The target is the HTH-type transcriptional regulator HexR from Bacillales.

Target sequence: MENPIIKLKNKISELTETQQRVADYIIKNPVDVAFLTVDQLAGIVGTSTTTIMRLTFSLNYSGYTEFQKGLQELLRNRAAPQIRLEANLKDLNESDLWIRSAESQLDNIQSTVEMISTESLNKTMEMIVSADRIFCTSVRSGLPVAQHLTFGLNRLLGNCELIVADLSDWVDKGINFTSKDLVIATSFPRYARRIVEFAMVAKDNKAQIISITDSYSSPLVKYSDLVLPCNSSSIAFHNSPIASMLVADYLVSAIAINYPEKTKNRLDEINSILTKMNYHYSD

Starting minibinder sequence: SERKALEDIIVAIMRQIAKLLEQMIDSTEGFEETYAEAEKLMEELAAKVKEYGERFGNTEEGRAQAKLFVDTKAVLEEVMQMLREQYDAEMAQ

A model of the two together, with the target as the first chain:
């Protein structure tokens, strides 16, 4: 994986205390570090340039400059959906468009599966089944994922609400969050201010926060207890929800399978009601 | 040293520009004012990076650092152009 923040987070438990201080600063300030000299970063963190170089070597970079270029690439990815479209179109053959589009989304899925550990998914499920209330919030390109989660989690658990941050008086809800509440925020570049503000308010009120977003460079990271990075690249102008939808769909399925004591009775009751309503098509 | 002092100035300008770029990435509010401020800082940055190369580019270490500043300035320019194009496309819709 080419994302230096993901590499850093995956390695952080193996780092020395001094390297962890460097890592913490980089994770909190990735755009800032993208333009610092190695000497200046060392000065800010209170360590040696050798410590920083060793850290970058441990992440399989050739040195600080290559690591820093990776941080700069995260900035480009946040800034440039339309420019990525224009570059991609110059290389496309029209007869190949369907196949290349499919390959692009398969690559998103593959990279996302590589970025997200089983441990992170298990912790996500534990947070979901333990929460008193769950609030899935999103706007724009993140909304399909939030809708899928809300529908699935309500069938399983019954305590999930969708908050479309552009359309709701979410501030009224935000002041009532507690540490027993869970917010699941989905947002991709260009991140809507409302979702970031929602996460900030939720954190101030001690709610648990899971973010489904494109990368660890997302502004949601600093408010999140857990981040699920999902590649959202496409061959066109938009953020693709395919990889994040895979993760959301997996969570719904896995919760049903792994927590049947919390989910089975509700599913049986819902199916009984639908049968009595003659809801499903039959001859 | 004079070299370190100029490096600190260059990095301070780069960090200011990066902050403005983040503002423009996060919101279209006030884009034209923020973009104009970033353009002014880019002009100042270009002058300082040129001065650095002229004053300190005679040694291997100074030349290597000068190249890094030039390459990093180019990244900032590219991101600014990307943001301008993205904003113009959004406003045309």
């Amino acid at each position: 994986m080419e994302n230096p923040i993901i590499k850093l987070k995956n390695k952080i438990s193996e780092l020395t205390e001094t390297q962890q201080r460097v890592a913490d600063y980089i994770i909190k300030n990735p755009v800032d570090v993208a333009f610092l000299t190695v000497d200046q970063l060392a000065g800010i963190v209170g360590t040696s340039t050798t410590t920083i170089m060793r850290l970058t070597f441990s992440l399989n970079y050739s040195g600080y400059t290559e690591f820093q270029k990776g941080l700069q690439e995260l900035l480009r990815n946040r800034a440039a959906p339309q420019i990525r479209l224009e570059a991609n179109l110059k290389d496309l053959n029209e007869s190949d468009l369907w196949i290349r589009s499919a390959e692009s989304q398969l690559d998103n899925i593959q990279s996302t599966v590589e970025m997200i550990s089983t441990e992170s998914l298990n912790k996500t499920m534990e947070m979901i089944v333990s929460a008193d209330r769950i609030f899935c919030t999103s706007v724009r390109s993140g909304l399909p994922v939030a809708q899928h989660l809300t529908f699935g989690l309500n069938r399983l658990l019954g305590n999930c609400e969708l908050i479309v941050a552009d359309l709701s008086d979410w501030v009224d809800k935000g002041i009532n969050f507690t540490s027993k509440d869970l917010v699941i925020a989905t947002s991709f570049p260009r991140y809507a201010r409302r979702i970031v503000e929602f996460a900030m308010v939720a954190k101030d009120n001690k709610a648990q926060i899971i973010s489904i977003t494109d990368s660890y460079s997302s502004p949601l990271v600093k408010y999140s207890d857990l981040v699920l990075p999902c590649n959202s690249s496409s061959i066109a102008f938009h953020n693709s929800p395919i990889a994040s939808m895979l993760v959301a769909d997996y969570l719904v399925s896995a919760i049903a399978i792994n927590y049947p004591e919390k989910t089975k009775n509700r599913l049986d009751e819902i199916n009984s009601i639908l049968t009595k309503m003659n809801y499903h098509y039959s001859d | 040293s004079e070299r370190k002092a100029l490096e600190d100035i260059i990095v301070a300008i780069m960090r200011q520009i990066a902050k403005l770029l983040e503002q423009m990435i996060d919101s279209t509010e006030g884009f034209e004012e923020t973009y104009a401020e970033a353009e002014k800082l880019m002009e100042e940055l270009a002058a300082k990076v040129k001065e650095y190369g002229e004053r300190f580019g005679n040694t291997e270490e100074g030349r290597a650092q000068a190249k890094l500043f030039v390459d990093t300035k180019a990244v900032l320019e590219e991101v600014m152009q990307m943001l301008r194009e993205q904003y113009d496309a959004e406003m045309a819709q």

All structures and changes in binding described here come from computational prediction rather than laboratory measurement.

## Mutant 1: L76F

In the presence of L76F, predicted binding appears diminished relative to the template, meaning the best design so far, here the starting one. Leu76, in the binder's third helix, rests against target Phe35, as does its replacement. Elsewhere, binder Asp8 loses its hydrogen bond to target Gln40, and binder Glu22 its salt bridge to target Arg78. The larger ring may shift how the first helix sits. Leu76 stays.

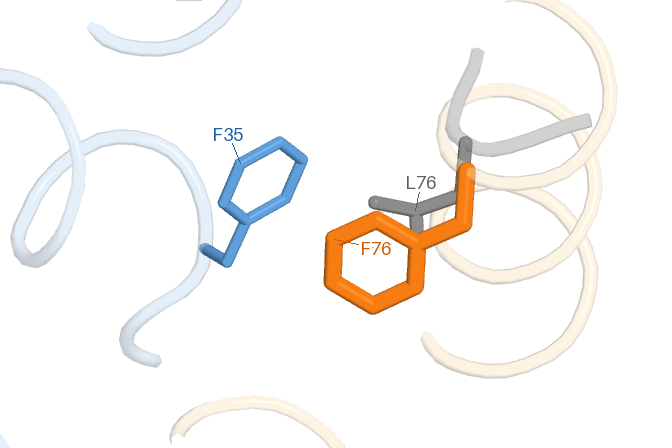
L76F beside target Phe35, with the old side chain gray, the new one orange and the target residue blue. In every panel, a dashed line is a polar contact in that particular model; the text goes by what most predictions agree on, which may be fewer bonds.

## Mutant 2: V75N+E78W+E85V

The V75N+E78W+E85V mutant looks, as modelled, like a worse binder than the template. Binder Asn75 hydrogen-bonds to target Gln72 and Arg76, and E85V removes a negative charge near target Glu86. However, binder Trp78 trades a salt bridge with target Arg76 for packing against Arg76, Ala80 and Ile83. The lost charge pair may outweigh the gains, but the edits cannot be judged separately. None is kept.

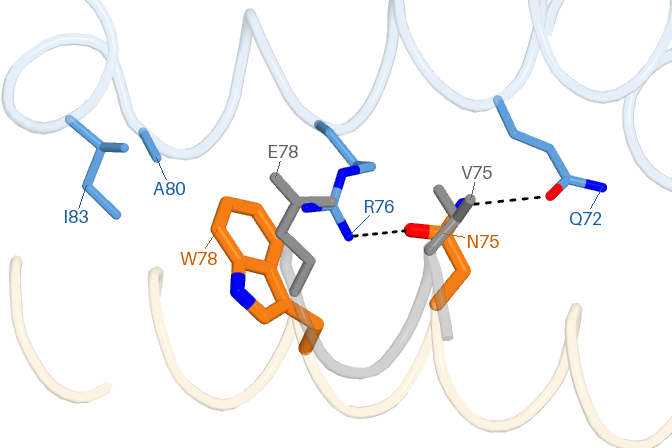
V75N and E78W with target Gln72, Arg76, Ala80 and Ile83.

## Mutant 3: R15Y+M82L+E85S

For R15Y+M82L+E85S against the template, the computed outcome is negative for binding. Binder Tyr15 still touches target Asp32 but cannot form arginine's salt bridge. Binder position 82 shifts from target Ala79 and Ile83 to Arg76 and Ala80, while Ser85 only grazes the target. Binder Lys4 and Glu22 also lose their salt bridges, so disturbed charge pairing is a plausible cause. The template stands.

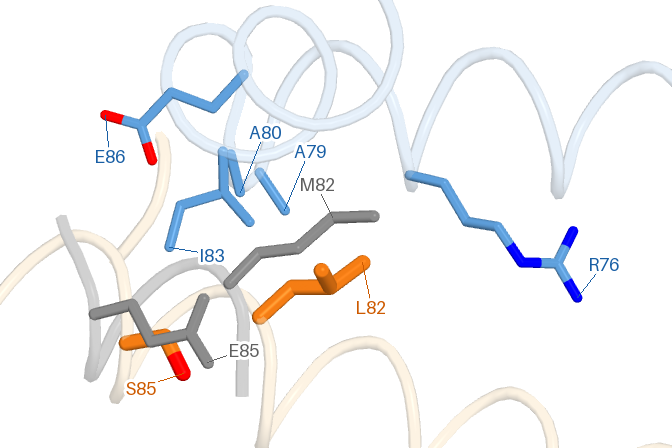
M82L and E85S with target Arg76, Ala79, Ala80, Ile83 and Glu86.

## Mutant 4: S27Y

Basically, S27Y pushes predicted binding upward. Ser27, in the loop after the binder's first helix, hydrogen-bonds to target Arg193. Tyrosine instead lies against target Arg193 and Pro219. An aromatic ring offers a broad face to both arginine and proline, which probably repays the lost bond. This mutant becomes the template.

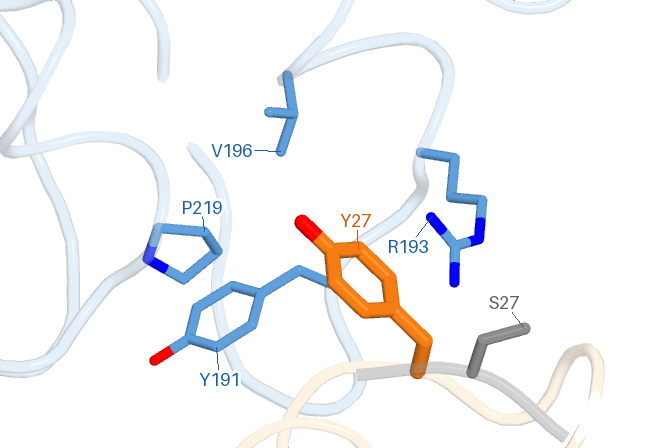
S27Y with target Tyr191, Arg193, Val196 and Pro219.

## Mutant 5: M82N

Once M82N is made, the binder is expected to grip the target about as tightly as the template does. Met82, in the binder's third helix, touches target Ala79 and Ala80, whereas the shorter asparagine reaches only Ala79. Binder Val75 and Val79 also lose some packing. The methionine thus seems dispensable, though it stays in the template.

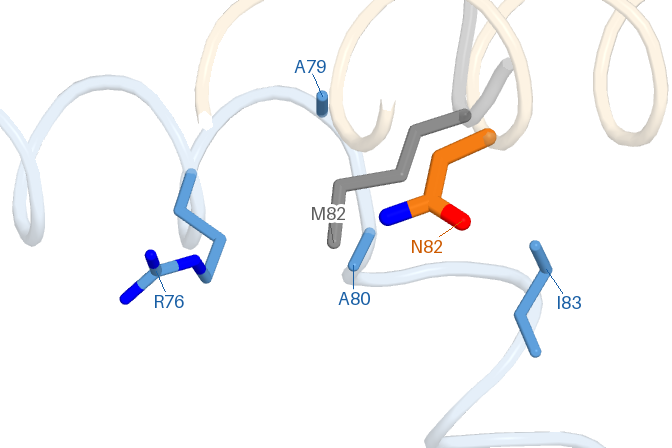
M82N with target Arg76, Ala79, Ala80 and Ile83.

## Mutant 6: L68Y

The L68Y mutant is predicted to be as good a binder of HexR as the template. Leu68, in the binder's third helix, only brushes target Thr65. Tyrosine settles against that residue and hydrogen-bonds to target Gln68, but binder Asp8 and Val11 lose their hold on target Gln40. Gains on one helix may cancel losses on the other, and the edit is dropped.

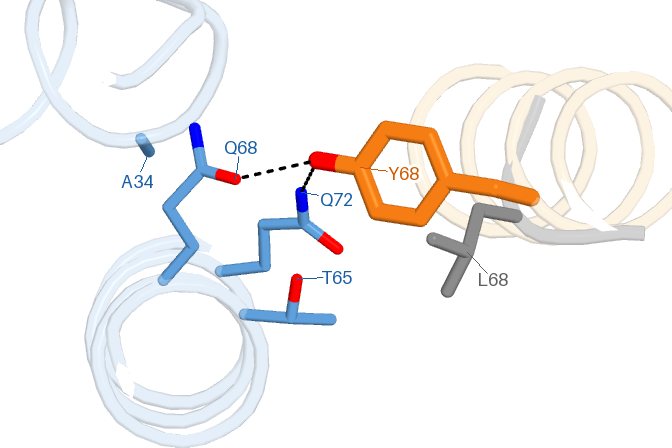
L68Y with target Ala34, Thr65, Gln68 and Gln72.

## Mutant 7: M82W

With M82W present, modelled binding appears greatly diminished. Binder Trp82 keeps methionine's contacts with target Ala79 and Ala80 and adds Arg76 and Ile83, so the contacts do not explain the drop. Perhaps a bulky, rigid ring is hard to accommodate against this target helix. The template is unchanged.

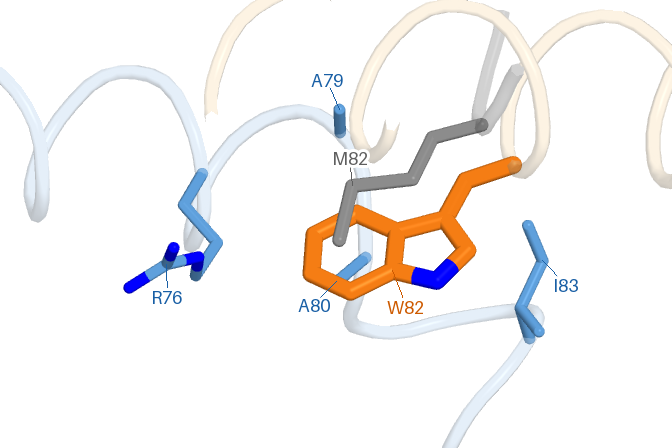
M82W with target Arg76, Ala79, Ala80 and Ile83.

## Mutant 8: A18L+L68D+E90G

The A18L+L68D+E90G mutant looks like a worse binder than the template in the prediction. Binder Leu18 reaches target Val31 and Leu75 as well as alanine's partner, Phe35, and binder Asp68 hydrogen-bonds to target Thr65. E90G removes a salt bridge to target Arg190 and puts a flexible residue into a helix. That change or crowding at position 18 could be responsible. All three edits are discarded.

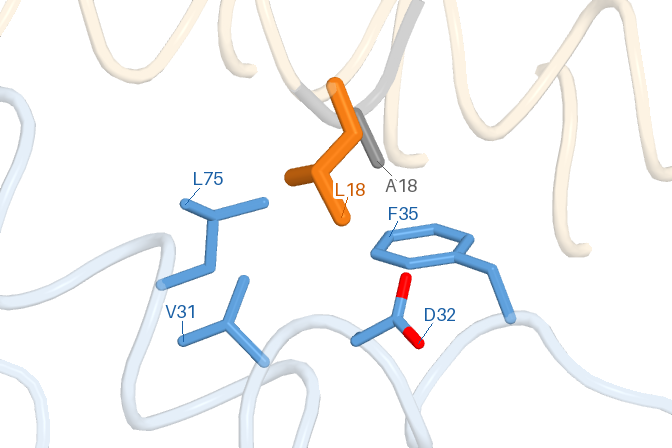
A18L with target Val31, Asp32, Phe35 and Leu75.

## Mutant 9: A18G+T72N+M82N

Comparing A18G+T72N+M82N with the template gives a computed outcome that is positive for binding. Binder Gly18 gives up contact with target Phe35, while binder Met14 gains it. Binder Asn72 touches Phe35 as threonine does, and its amide adds a hydrogen bond to target Gln72. Binder Asn82 hardly meets the target. Since M82N alone is neutral, the gain probably comes from the other edits or the combination. All three enter the template.

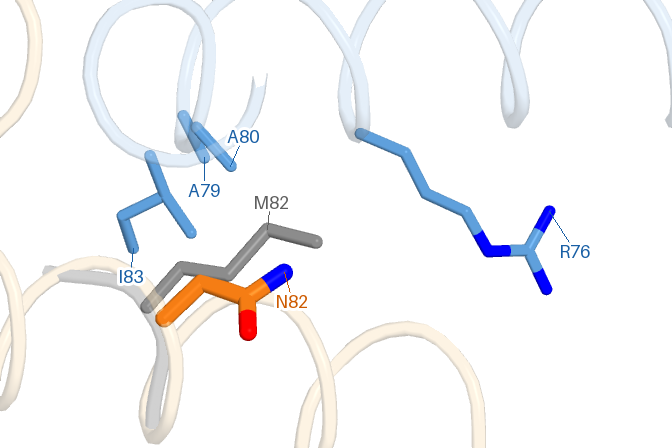
M82N with target Arg76, Ala79, Ala80 and Ile83.

## Mutant 10: V79I

In essence, V79I moves predicted binding neither up nor down. Both side chains lean from the binder's third helix onto target Leu75 and Arg76, although binder Val75 loses contact with Arg76 in the mutant. The extra carbon seems tolerated but finds no new partner, and the template keeps Val79.

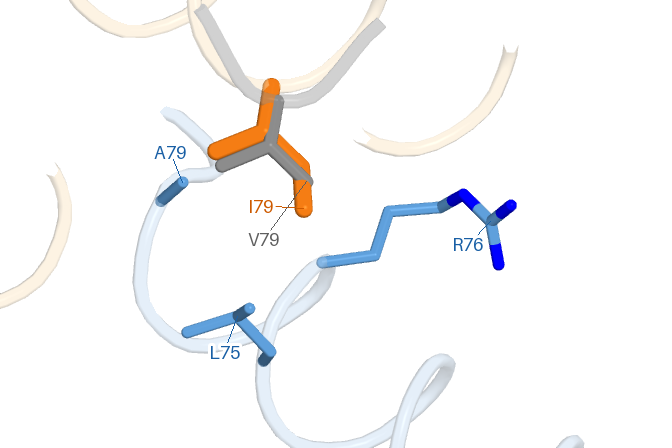
V79I with target Leu75, Arg76 and Ala79.

## Mutant 11: Y27S

Once Y27S is made, the binder is expected to hold the target more loosely than the template does. Binder Tyr27 now nestles among target Tyr191, Arg193 and Val196, whereas serine makes no lasting contact. Neighbouring binder Asp26 also loses its packing and its backbone hydrogen bond to target Tyr191. The reversal suggests that the ring anchors this stretch of the binder, and Tyr27 is retained.

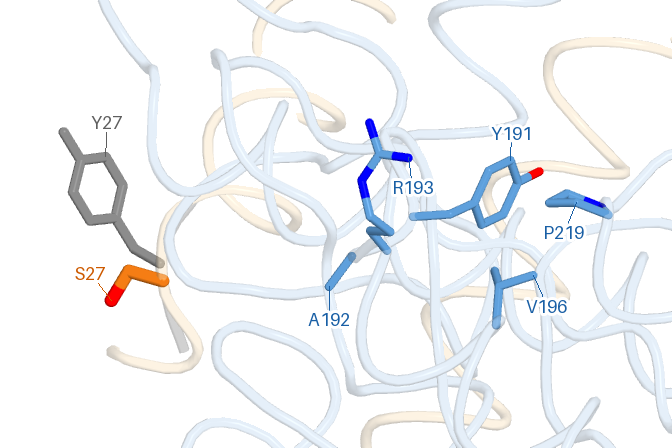
Y27S with target Tyr191, Ala192, Arg193, Val196 and Pro219.

## Mutant 12: V11W+I25H+Y27W

The V11W+I25H+Y27W mutant is predicted to be a far worse binder of HexR than the template. Binder position 11 moves from target Leu36 and Gln40 to Phe35 and Thr37. Nearby, binder Asp8 loses its hydrogen bond to target Gln40, and binder Arg15 its salt bridge to target Asp32. Binder His25 leaves target Ala79 and hydrogen-bonds to the Arg78 backbone, while binder Trp27 exchanges target Tyr191 for Ala192. Added bulk may displace the first helix, though no edit is isolated. None is carried forward.

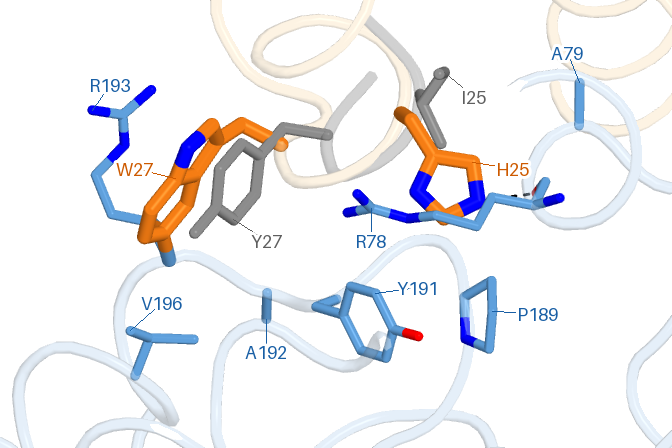
I25H and Y27W with target residues including Arg78, Ala79, Tyr191 and Arg193.

## Mutant 13: V11S+M14A+K19H

In the presence of V11S+M14A+K19H, predicted binding appears enhanced. Binder Ser11 replaces valine's packing with hydrogen bonds to target Gln40 and the Phe35 backbone. Binder Ala14 still touches Phe35, and binder His19 hydrogen-bonds to target Asp32, where lysine has no stable partner. Smaller side chains and new polar links may seat the first helix better, but the credit belongs to the set. This mutant becomes the template.

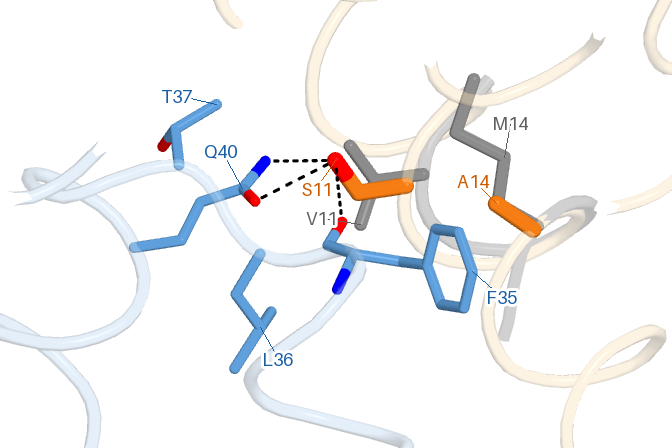
V11S and M14A with target Phe35, Leu36, Thr37 and Gln40.

## Mutant 14: D26I+Y27Q+Q65T

Put simply, D26I+Y27Q+Q65T pushes computed binding downward. Binder Asp26 forms a salt bridge with target Arg78 and a backbone hydrogen bond with Tyr191, whereas isoleucine merely skims Arg78. Binder Gln27 loses the ring's contacts with target Tyr191 and Arg193. Binder position 65 has little contact to lose, so the first two edits are the likelier causes. The template stands.

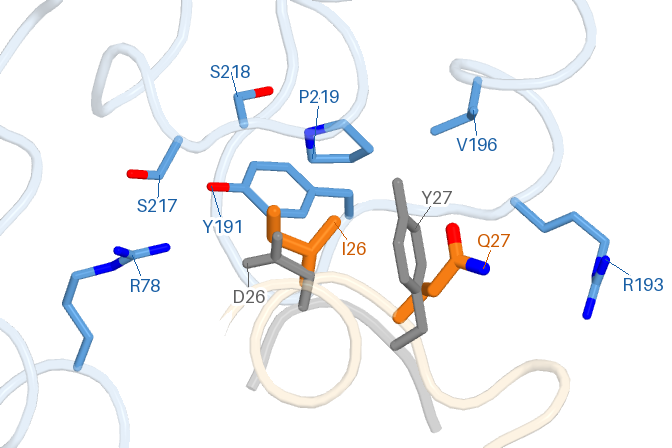
D26I and Y27Q with target residues including Arg78, Tyr191, Arg193 and Pro219.

## Mutant 15: D8P+E22H+E29K

Once D8P+E22H+E29K is made, the binder is expected to grip far more loosely than the template does. Binder Pro8 loses aspartate's hydrogen bond to target Gln40 and may distort the first helix. Binder His22 offers target Arg78 a hydrogen bond in place of a salt bridge. E29K reverses a charge and breaks the salt bridge to target Arg193. Each could contribute, and none is kept.

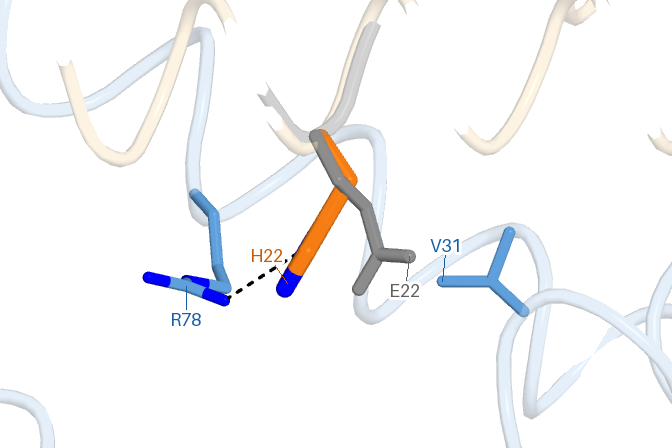
E22H with target Val31 and Arg78, the old binder overlaid on the new pose.

## What HexR wants from a binder

The best design overall is mutant 13, which carries V11S+M14A+A18G+K19H+S27Y+T72N+M82N and is predicted to bind far better than the start.

Final sequence: SERKALEDIISAIARQIGHLLEQMIDYTEGFEETYAEAEKLMEELAAKVKEYGERFGNTEEGRAQAKLFVDNKAVLEEVMQNLREQYDAEMAQ

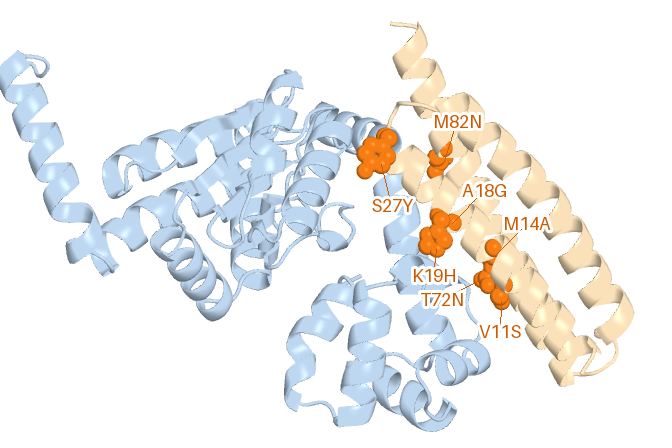
The final complex, with the target pale blue, the binder pale orange and side chains that differ from the start as orange spheres.

The predictions favor a tyrosine at binder position 27, lying against target Tyr191 and Arg193. This is the firmest lesson, since single edits in both directions agree. They also favor keeping acidic residues opposite the target's arginines: binder Glu22 and Asp26 for Arg78, Glu29 for Arg193, Glu78 for Arg76 and Glu90 for Arg190. Binder Lys4 and Arg15 likewise pair with target Asp39 and Asp32.

Near target Phe35, the favored binder has small side chains at 11, 14 and 18 and leucine at 76, with hydrogen bonds from its Asp8, Ser11, His19 and Asn72. The preferences for charged, small and polar residues rest on combined edits and are less certain. Binder Ile25, Val75, Val79 and Leu83 supply moderate hydrophobic packing along the target helix from Gln72 to Ala79.

The predictions argue against phenylalanine at binder position 76 and especially tryptophan at 82, and more tentatively against bulk at 11 or 18, proline within the first helix, and giving up salt bridges for extra packing.